Reading the interface between a nanobody and FlaF

The starting design is a nanobody that sits against a helical face of FlaF, a flagellar biosynthesis regulator from Pseudomonadota. All structures here are predicted, and each effect reflects a computed assessment of the interface, with nothing measured.

Target sequence: MEKETLTGRDLEASVLLKAAQKLFEARHRLASEKDVSALDEALRYNQRIWTLFQSELGEPTNPLPQPIKENLLALIGFIDRRTFALMSDPSPARIDVLIEINRNIASGLQARSGPVLAQETSG

Starting nanobody: QVQLQESGGGLVQAGGSLRLSCAGSGRTLGDLSLAWFRQAPGKEREFVSSILRGSSVTVYRDSVKGRFTIARDNAANAVYLQMNSLKPEDTAVYYCAALDYSVMRVYWGQGTQVTVSS

Computed backbone of the complex, before any changes:
Amino acid sequence: MEKETLTGRDLEASVLLKAAQKLFEARHRLASEKDVSALDEALRYNQRIWTLFQSELGEPTNPLPQPIKENLLALIGFIDRRTFALMSDPSPARIDVLIEINRNIASGLQARSGPVLAQETSG
Amino acid sequence: QVQLQESGGGLVQAGGSLRLSCAGSGRTLGDLSLAWFRQAPGKEREFVSSILRGSSVTVYRDSVKGRFTIARDNAANAVYLQMNSLKPEDTAVYYCAALDYSVMRVYWGQGTQVTVSS
């Protein structure tokens, strides 16, 4: 079976899943060892991805319908609030929400019928 | 580093309004996500509102939606919290916070007291 060529949606999905993996590792260490050392790196990686997506949603040529852009920007705002909370008071439950968001968005991108989060991600 | 200084707190009657200001120094706030938190005596610090870096996207705690408005002013290097229809439950020390994603650090102000009398 031939390897599928990466597209903007496939690349976006892969980085979201990598961020979910980093968050899952950090969640595990926090829950089982009360160790916060991996959380900073996981959050930094996750916020870099979502900041890139925010920039792409703001591009004038982004073809997504305005209601979809608004919903995605609201989601980014929610992710930001969770990051503030985690930096102030780490909690496995708050990490779980971020993991779920990343996995759900990545799944939608891989369905190939879902909207593109960004017009051009030329990595 | 960024330093944050809150102002605009005070004593106000229930139903009244206050506008809190948070001035940044040491660097520009425009690239940072900004937030207001509050802490009442004997309670944990709680999220009030935030504004996402580089945008007008805002998030509010449910209990303040429709009454409070957060706004960024890049020219003044500041963030504001307009608080309307104040209730005694809103009495707290209000803190300004900035999140720098490049280093994942939260910077806190020293707080400003808001007291809402019945």

Residues are numbered sequentially along each chain, without an antibody numbering scheme. The binder's Ser33, Ala35, Phe37 and Leu99 gather around the target's Phe84, while Ser33 and Tyr101 hydrogen-bond to the target's Asp80. CDR2 reaches FlaF's Thr51, Gln54 and the stretch from Leu73 to Arg81, and Met104 of CDR3 lies against its Asp40, Leu43, Arg44 and Met87. Each variant is compared with the reference, the best design up to that point. Substitutions are always in the binder.

The first variant combines A98V and L99R in CDR3, and the predicted effect is negative. In the reference, Ala98 only grazes the target's Phe84, while Leu99 rests on Thr83, Phe84 and Met87. The variant adds a branched side chain and a charge near this largely nonpolar patch. It cannot be placed reliably on FlaF, so its contacts are unknown and neither substitution can be singled out.

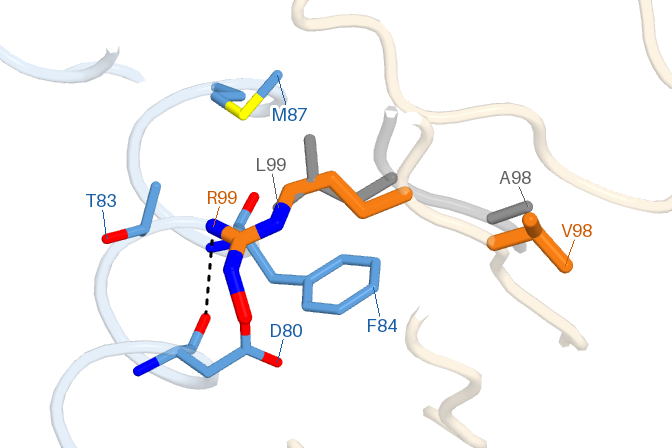
L99R and A98V beside the target's Asp80, Thr83, Phe84 and Met87, with old side chains gray, new ones orange and target residues blue. Throughout, dashed lines are the polar contacts of just the one model drawn; the text counts only contacts that most of the models share.

S50A with V59Y, both in CDR2, comes out behind in the prediction. Ser50 has no consistent contact with the target, whereas Val59 lies on its Gly77 and Arg81. Glycine lets a partner approach a helix closely, and tyrosine may be too large for that fit, although the docking is uncertain and the lost serine hydroxyl could also matter.

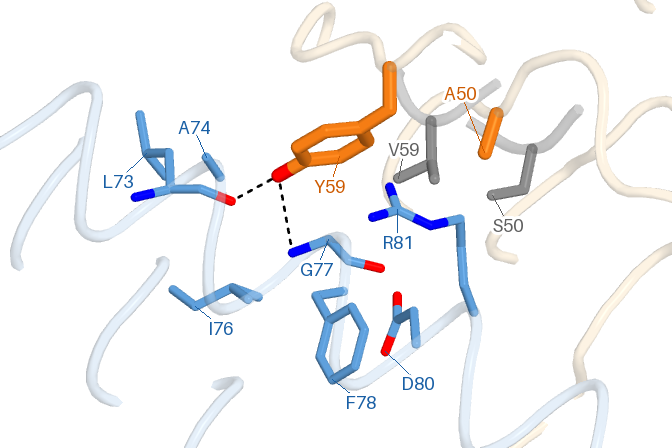
V59Y and S50A near the target's Leu73, Gly77, Asp80 and Arg81.

Y101N is predicted to be tolerated, with no clear change. Tyr101 lies against the target's Gln47 and Thr83 and hydrogen-bonds to Asp80, while the shorter asparagine bonds to Gln47 and Thr51. The binder's Arg53 gains a salt bridge to Asp80, and its Ala97 and Met104 gain contact with Phe84 and Gln47, respectively. These gains plausibly offset the missing ring. The reference keeps its tyrosine.

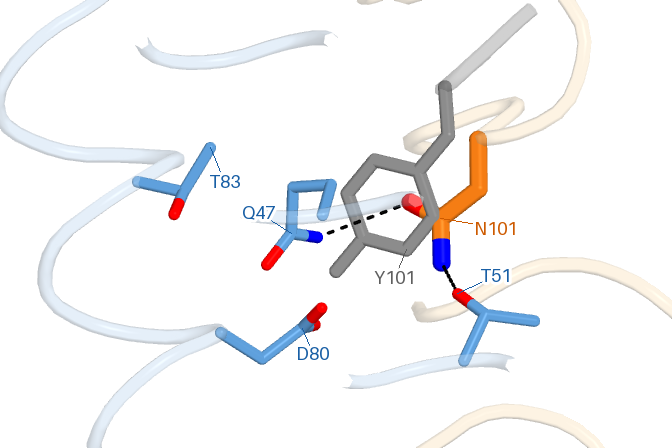
Y101N with the target's Gln47, Thr51, Asp80 and Thr83.

Pairing S33Y in CDR1 with Y101Q is predicted to be damaging. Both original residues hydrogen-bond to the target's Asp80, and Ser33 also fits against Phe84. No dependable arrangement emerges for the variant. Since a smaller amide is tolerated at 101, crowding at 33 is a reasonable suspicion, though unproven.

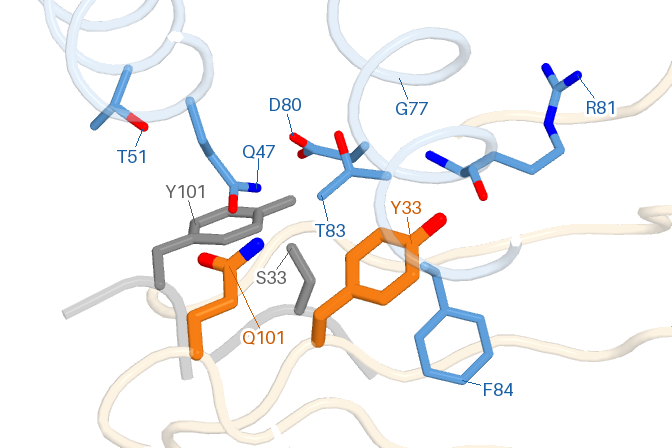
Y101Q and S33Y near the target's Gln47, Asp80, Thr83 and Phe84.

For A97M with Y101S, the predicted effect is negative. Ala97 sits at the edge of the target's Phe84, where methionine would need much more room, and serine has little of Tyr101's reach toward Asp80 and Thr83. With the complex poorly defined, either could be responsible.

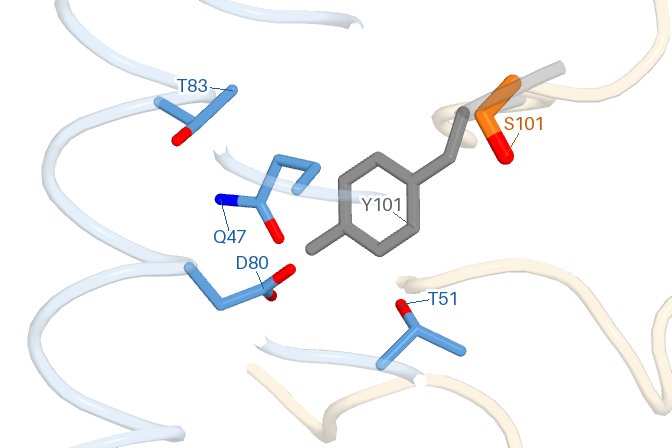
Y101S, overlaid on the reference pose, with the target's Gln47, Thr51, Asp80 and Thr83.

The variant carrying L52F and Y101W falls behind in the prediction. Leu52 fits among the target's Gln54, Ile76 and Asp80, and Tyr101 offers Asp80 a hydroxyl. Both replacements are bulkier, and tryptophan lacks that hydroxyl. Poor fit is a possible cause, but the model settles on no clear placement.

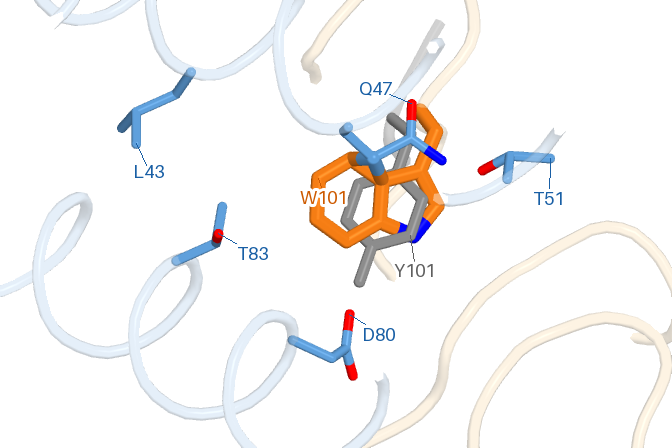
Y101W among the target's Leu43, Gln47, Thr51, Asp80 and Thr83.

A97L together with S102N is predicted to be damaging. Ala97 and Ser102 only skim the target, at Phe84 and Arg44 respectively, and the variant's position is unresolved. Those faint contacts do not explain the loss, though both variants that enlarge residue 97 fare poorly, hinting at limited space.

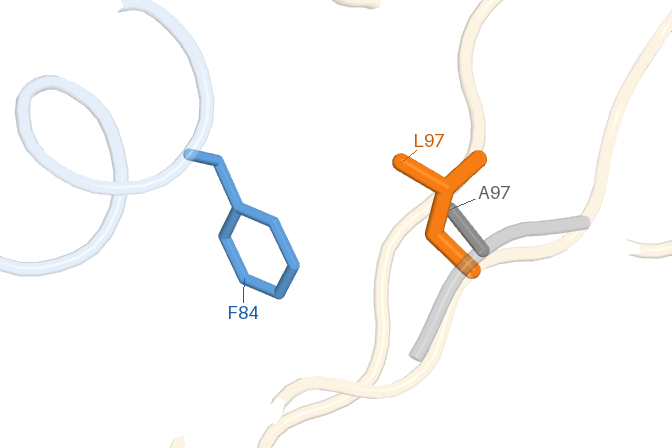
A97L next to the target's Phe84.

L34Y, in CDR1, comes out ahead in the prediction and becomes the reference. Leucine and tyrosine alike make only marginal contact with the target's Phe84. The new interactions lie elsewhere: the binder's Arg53 forms a salt bridge with Asp80, and Ser102 makes a backbone hydrogen bond with the target's Arg44. The benefit may therefore be indirect, through the way residue 34 supports the loops.

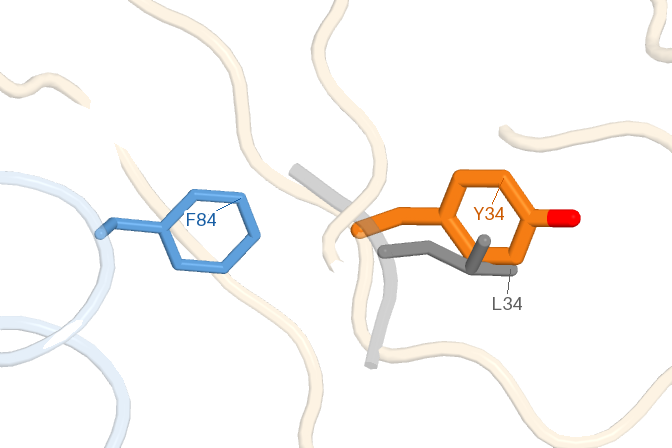
L34Y next to the target's Phe84.

A97S with Y101L has a strongly negative predicted effect. In the new reference, Ala97 rests on the target's Phe84, and Tyr101 contacts Gln47 and Thr83, hydrogen-bonds to Asp80 and makes a backbone hydrogen bond with Arg44. The variant puts a polar group by the aromatic ring and a nonpolar one in polar surroundings. Either mismatch could matter, but there is no trustworthy pose to confirm it.

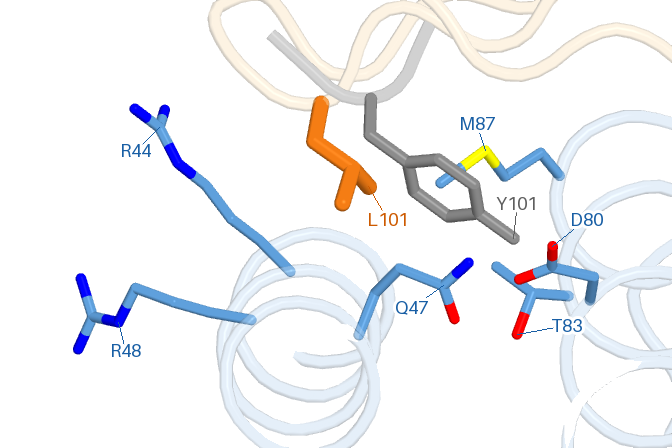
Y101L with the target's Arg44, Gln47, Asp80 and Thr83.

On its own, S50W is predicted to be severely damaging. Ser50 just brushes the target's Arg81, and the tryptophan variant finds no convincing seat on FlaF. The large indole probably cannot fit between the nanobody and the helix. A side chain with little contact does not necessarily have much free space around it.

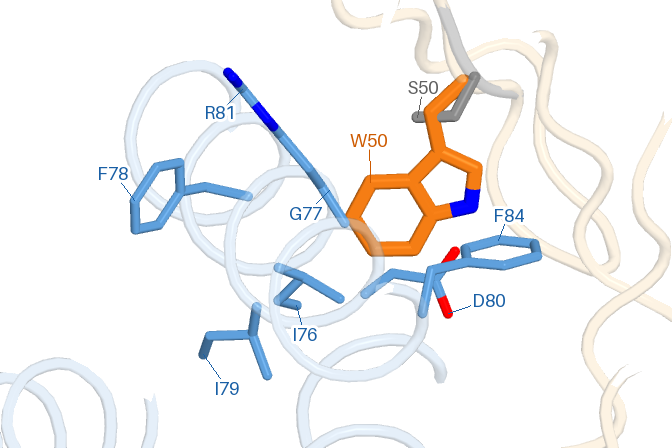
S50W, overlaid on the reference pose, near the target's Gly77, Asp80, Arg81 and Phe84.

S55R and Y101R together come out far behind in the prediction. Ser55 is at the fringe of the interface, by the target's Gln54, and Tyr101 bonds to Asp80. Arginine might seem a natural partner for that aspartate, but a salt bridge needs suitable geometry as well as opposite charge. The variant's orientation is too uncertain to show which substitution hurts.

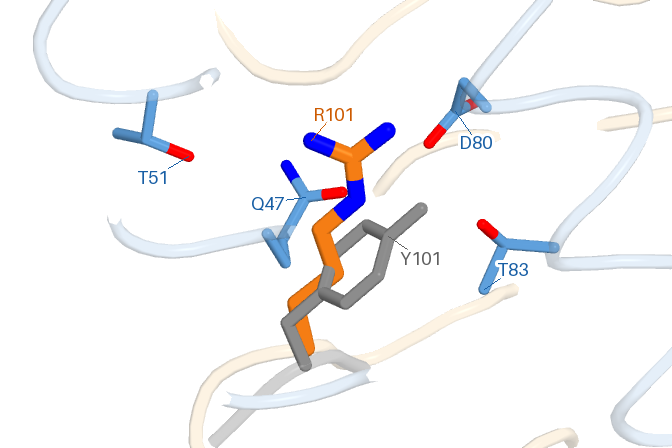
Y101R, overlaid on the reference pose, with the target's Gln47, Thr51, Asp80 and Thr83.

The predicted effect of R53G with V106F is strongly negative. Arg53 hydrogen-bonds to the target's Thr51, makes a backbone hydrogen bond with Gln54 and pairs with Asp80, while Val106 lies on Phe84 and Met87. Glycine removes the side-chain interactions and may loosen CDR2, and phenylalanine may overfill its site. Without a well-defined complex, both explanations remain open.

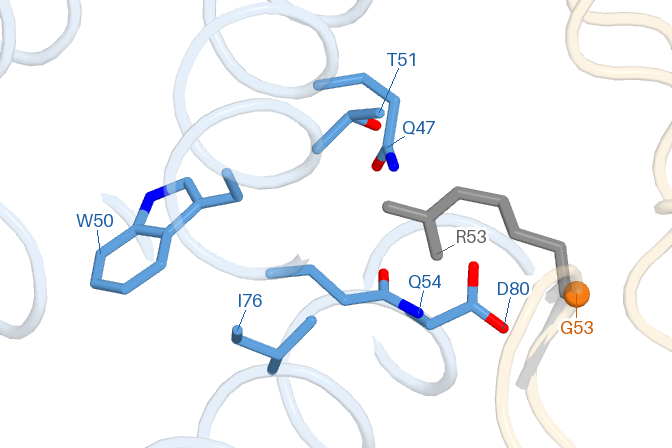
R53G, overlaid on the reference pose, near the target's Thr51, Gln54 and Asp80.

V106I is predicted to be advantageous and is carried forward. Isoleucine keeps valine's contacts with the target's Phe84 and Met87, and with one more carbon it also reaches Ser88. The binder's Leu99 gains contact with Met87, while Arg53 loses its salt bridge to Asp80. Fuller nonpolar packing seems to outweigh that loss.

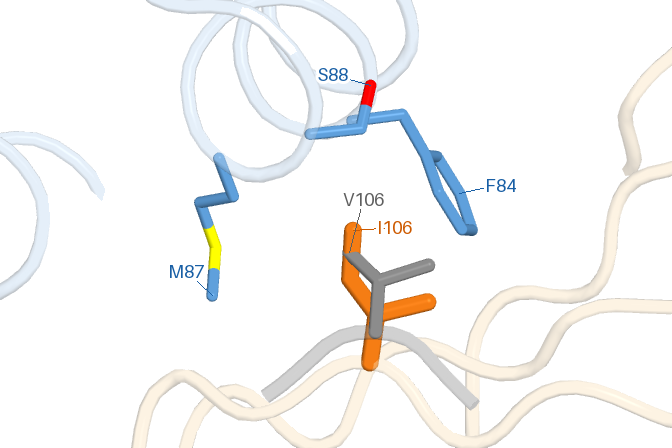
V106I against the target's Phe84, Met87 and Ser88.

Y34Q with I106L has a positive predicted effect, and both enter the reference. Gln34 stays as peripheral to the target's Phe84 as the tyrosine, and Leu106 covers the same Phe84, Met87 and Ser88 as the isoleucine. The contacts do not account for the gain, but the result shows that position 34 need not be aromatic.

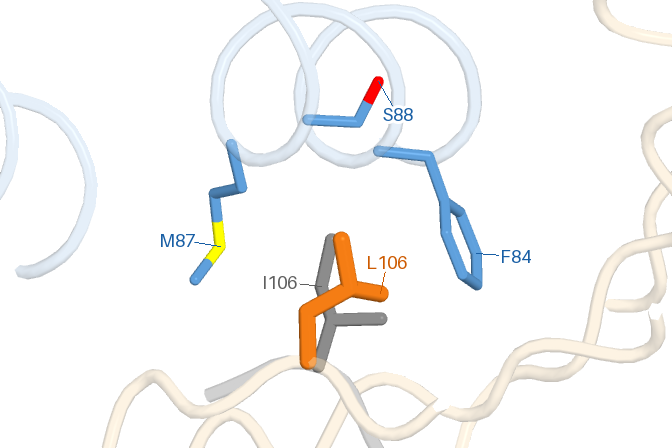
I106L against the target's Phe84, Met87 and Ser88.

S50N combined with L99R comes out ahead in the prediction, and both are kept. Ser50 only grazes the target's Asp80, Arg81 and Phe84, whereas Asn50 hydrogen-bonds to Asp80 and the Gly77 backbone and presses against Arg81 and Phe84. Arg99 retains leucine's contacts with Thr83, Phe84 and Met87, as its long hydrocarbon stem allows, and adds a salt bridge to Asp80 and a hydrogen bond to Gln47. The binder's Tyr101 gives up Asp80 and Thr83, so the aspartate changes partners. The gain belongs to the pair. L99R also appears in the first variant, whose setback may therefore reflect A98V or the different surrounding sequence.

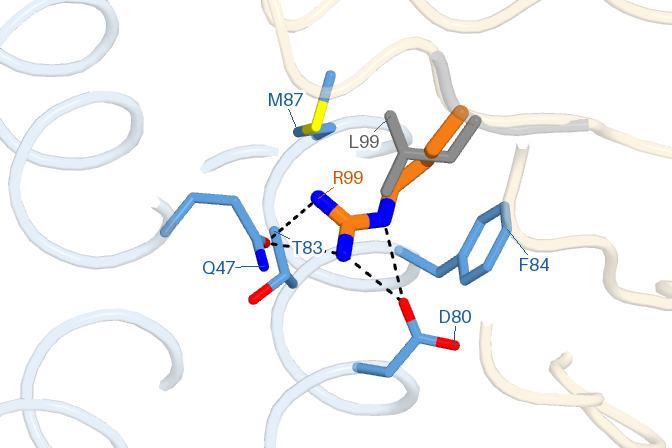
L99R with the target's Gln47, Asp80, Thr83, Phe84 and Met87.

This variant is the best design overall. It differs from the start by L34Q, S50N, L99R and V106L, and it comes out far ahead of it in the prediction, with a confidently modelled interface.

Final nanobody: QVQLQESGGGLVQAGGSLRLSCAGSGRTLGDLSQAWFRQAPGKEREFVSNILRGSSVTVYRDSVKGRFTIARDNAANAVYLQMNSLKPEDTAVYYCAARDYSVMRLYWGQGTQVTVSS

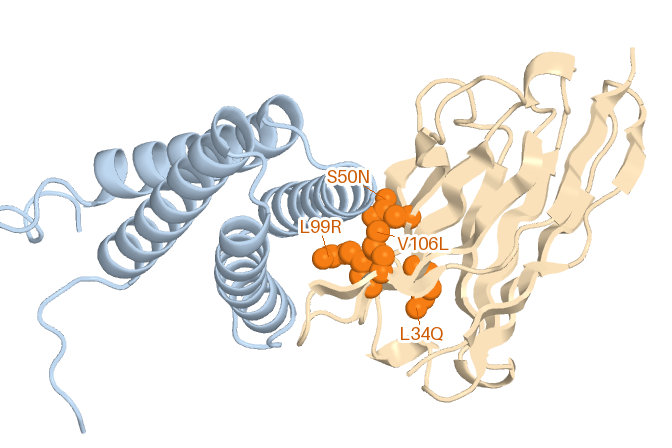
The final complex, with the target pale blue, the binder pale orange and side chains that differ from the start as orange spheres.

On FlaF, the predictions favor a binder that surrounds Phe84 and supplies polar partners to Asp80. Around the ring, the binder keeps small residues at 33, 35 and 97 alongside Phe37, with leucine or isoleucine at 106 extending over the target's Met87 and Ser88. Asp80 is served by the binder's Ser33, Asn50 and Arg99, the latter two favored as a pair. Nonpolar Phe47, Leu52, Val57, Val59 and Met104 of the binder cover the flanks. Position 101 accepts tyrosine or asparagine, both able to hydrogen-bond, and position 34 seems to act indirectly.

The predictions argue most clearly against tryptophan at 50. They also discourage added bulk at 33, 52, 59, 97 and 98, phenylalanine at 106, glycine at 53 and the other replacements tried at 101, although these warnings all come from paired substitutions and are less certain.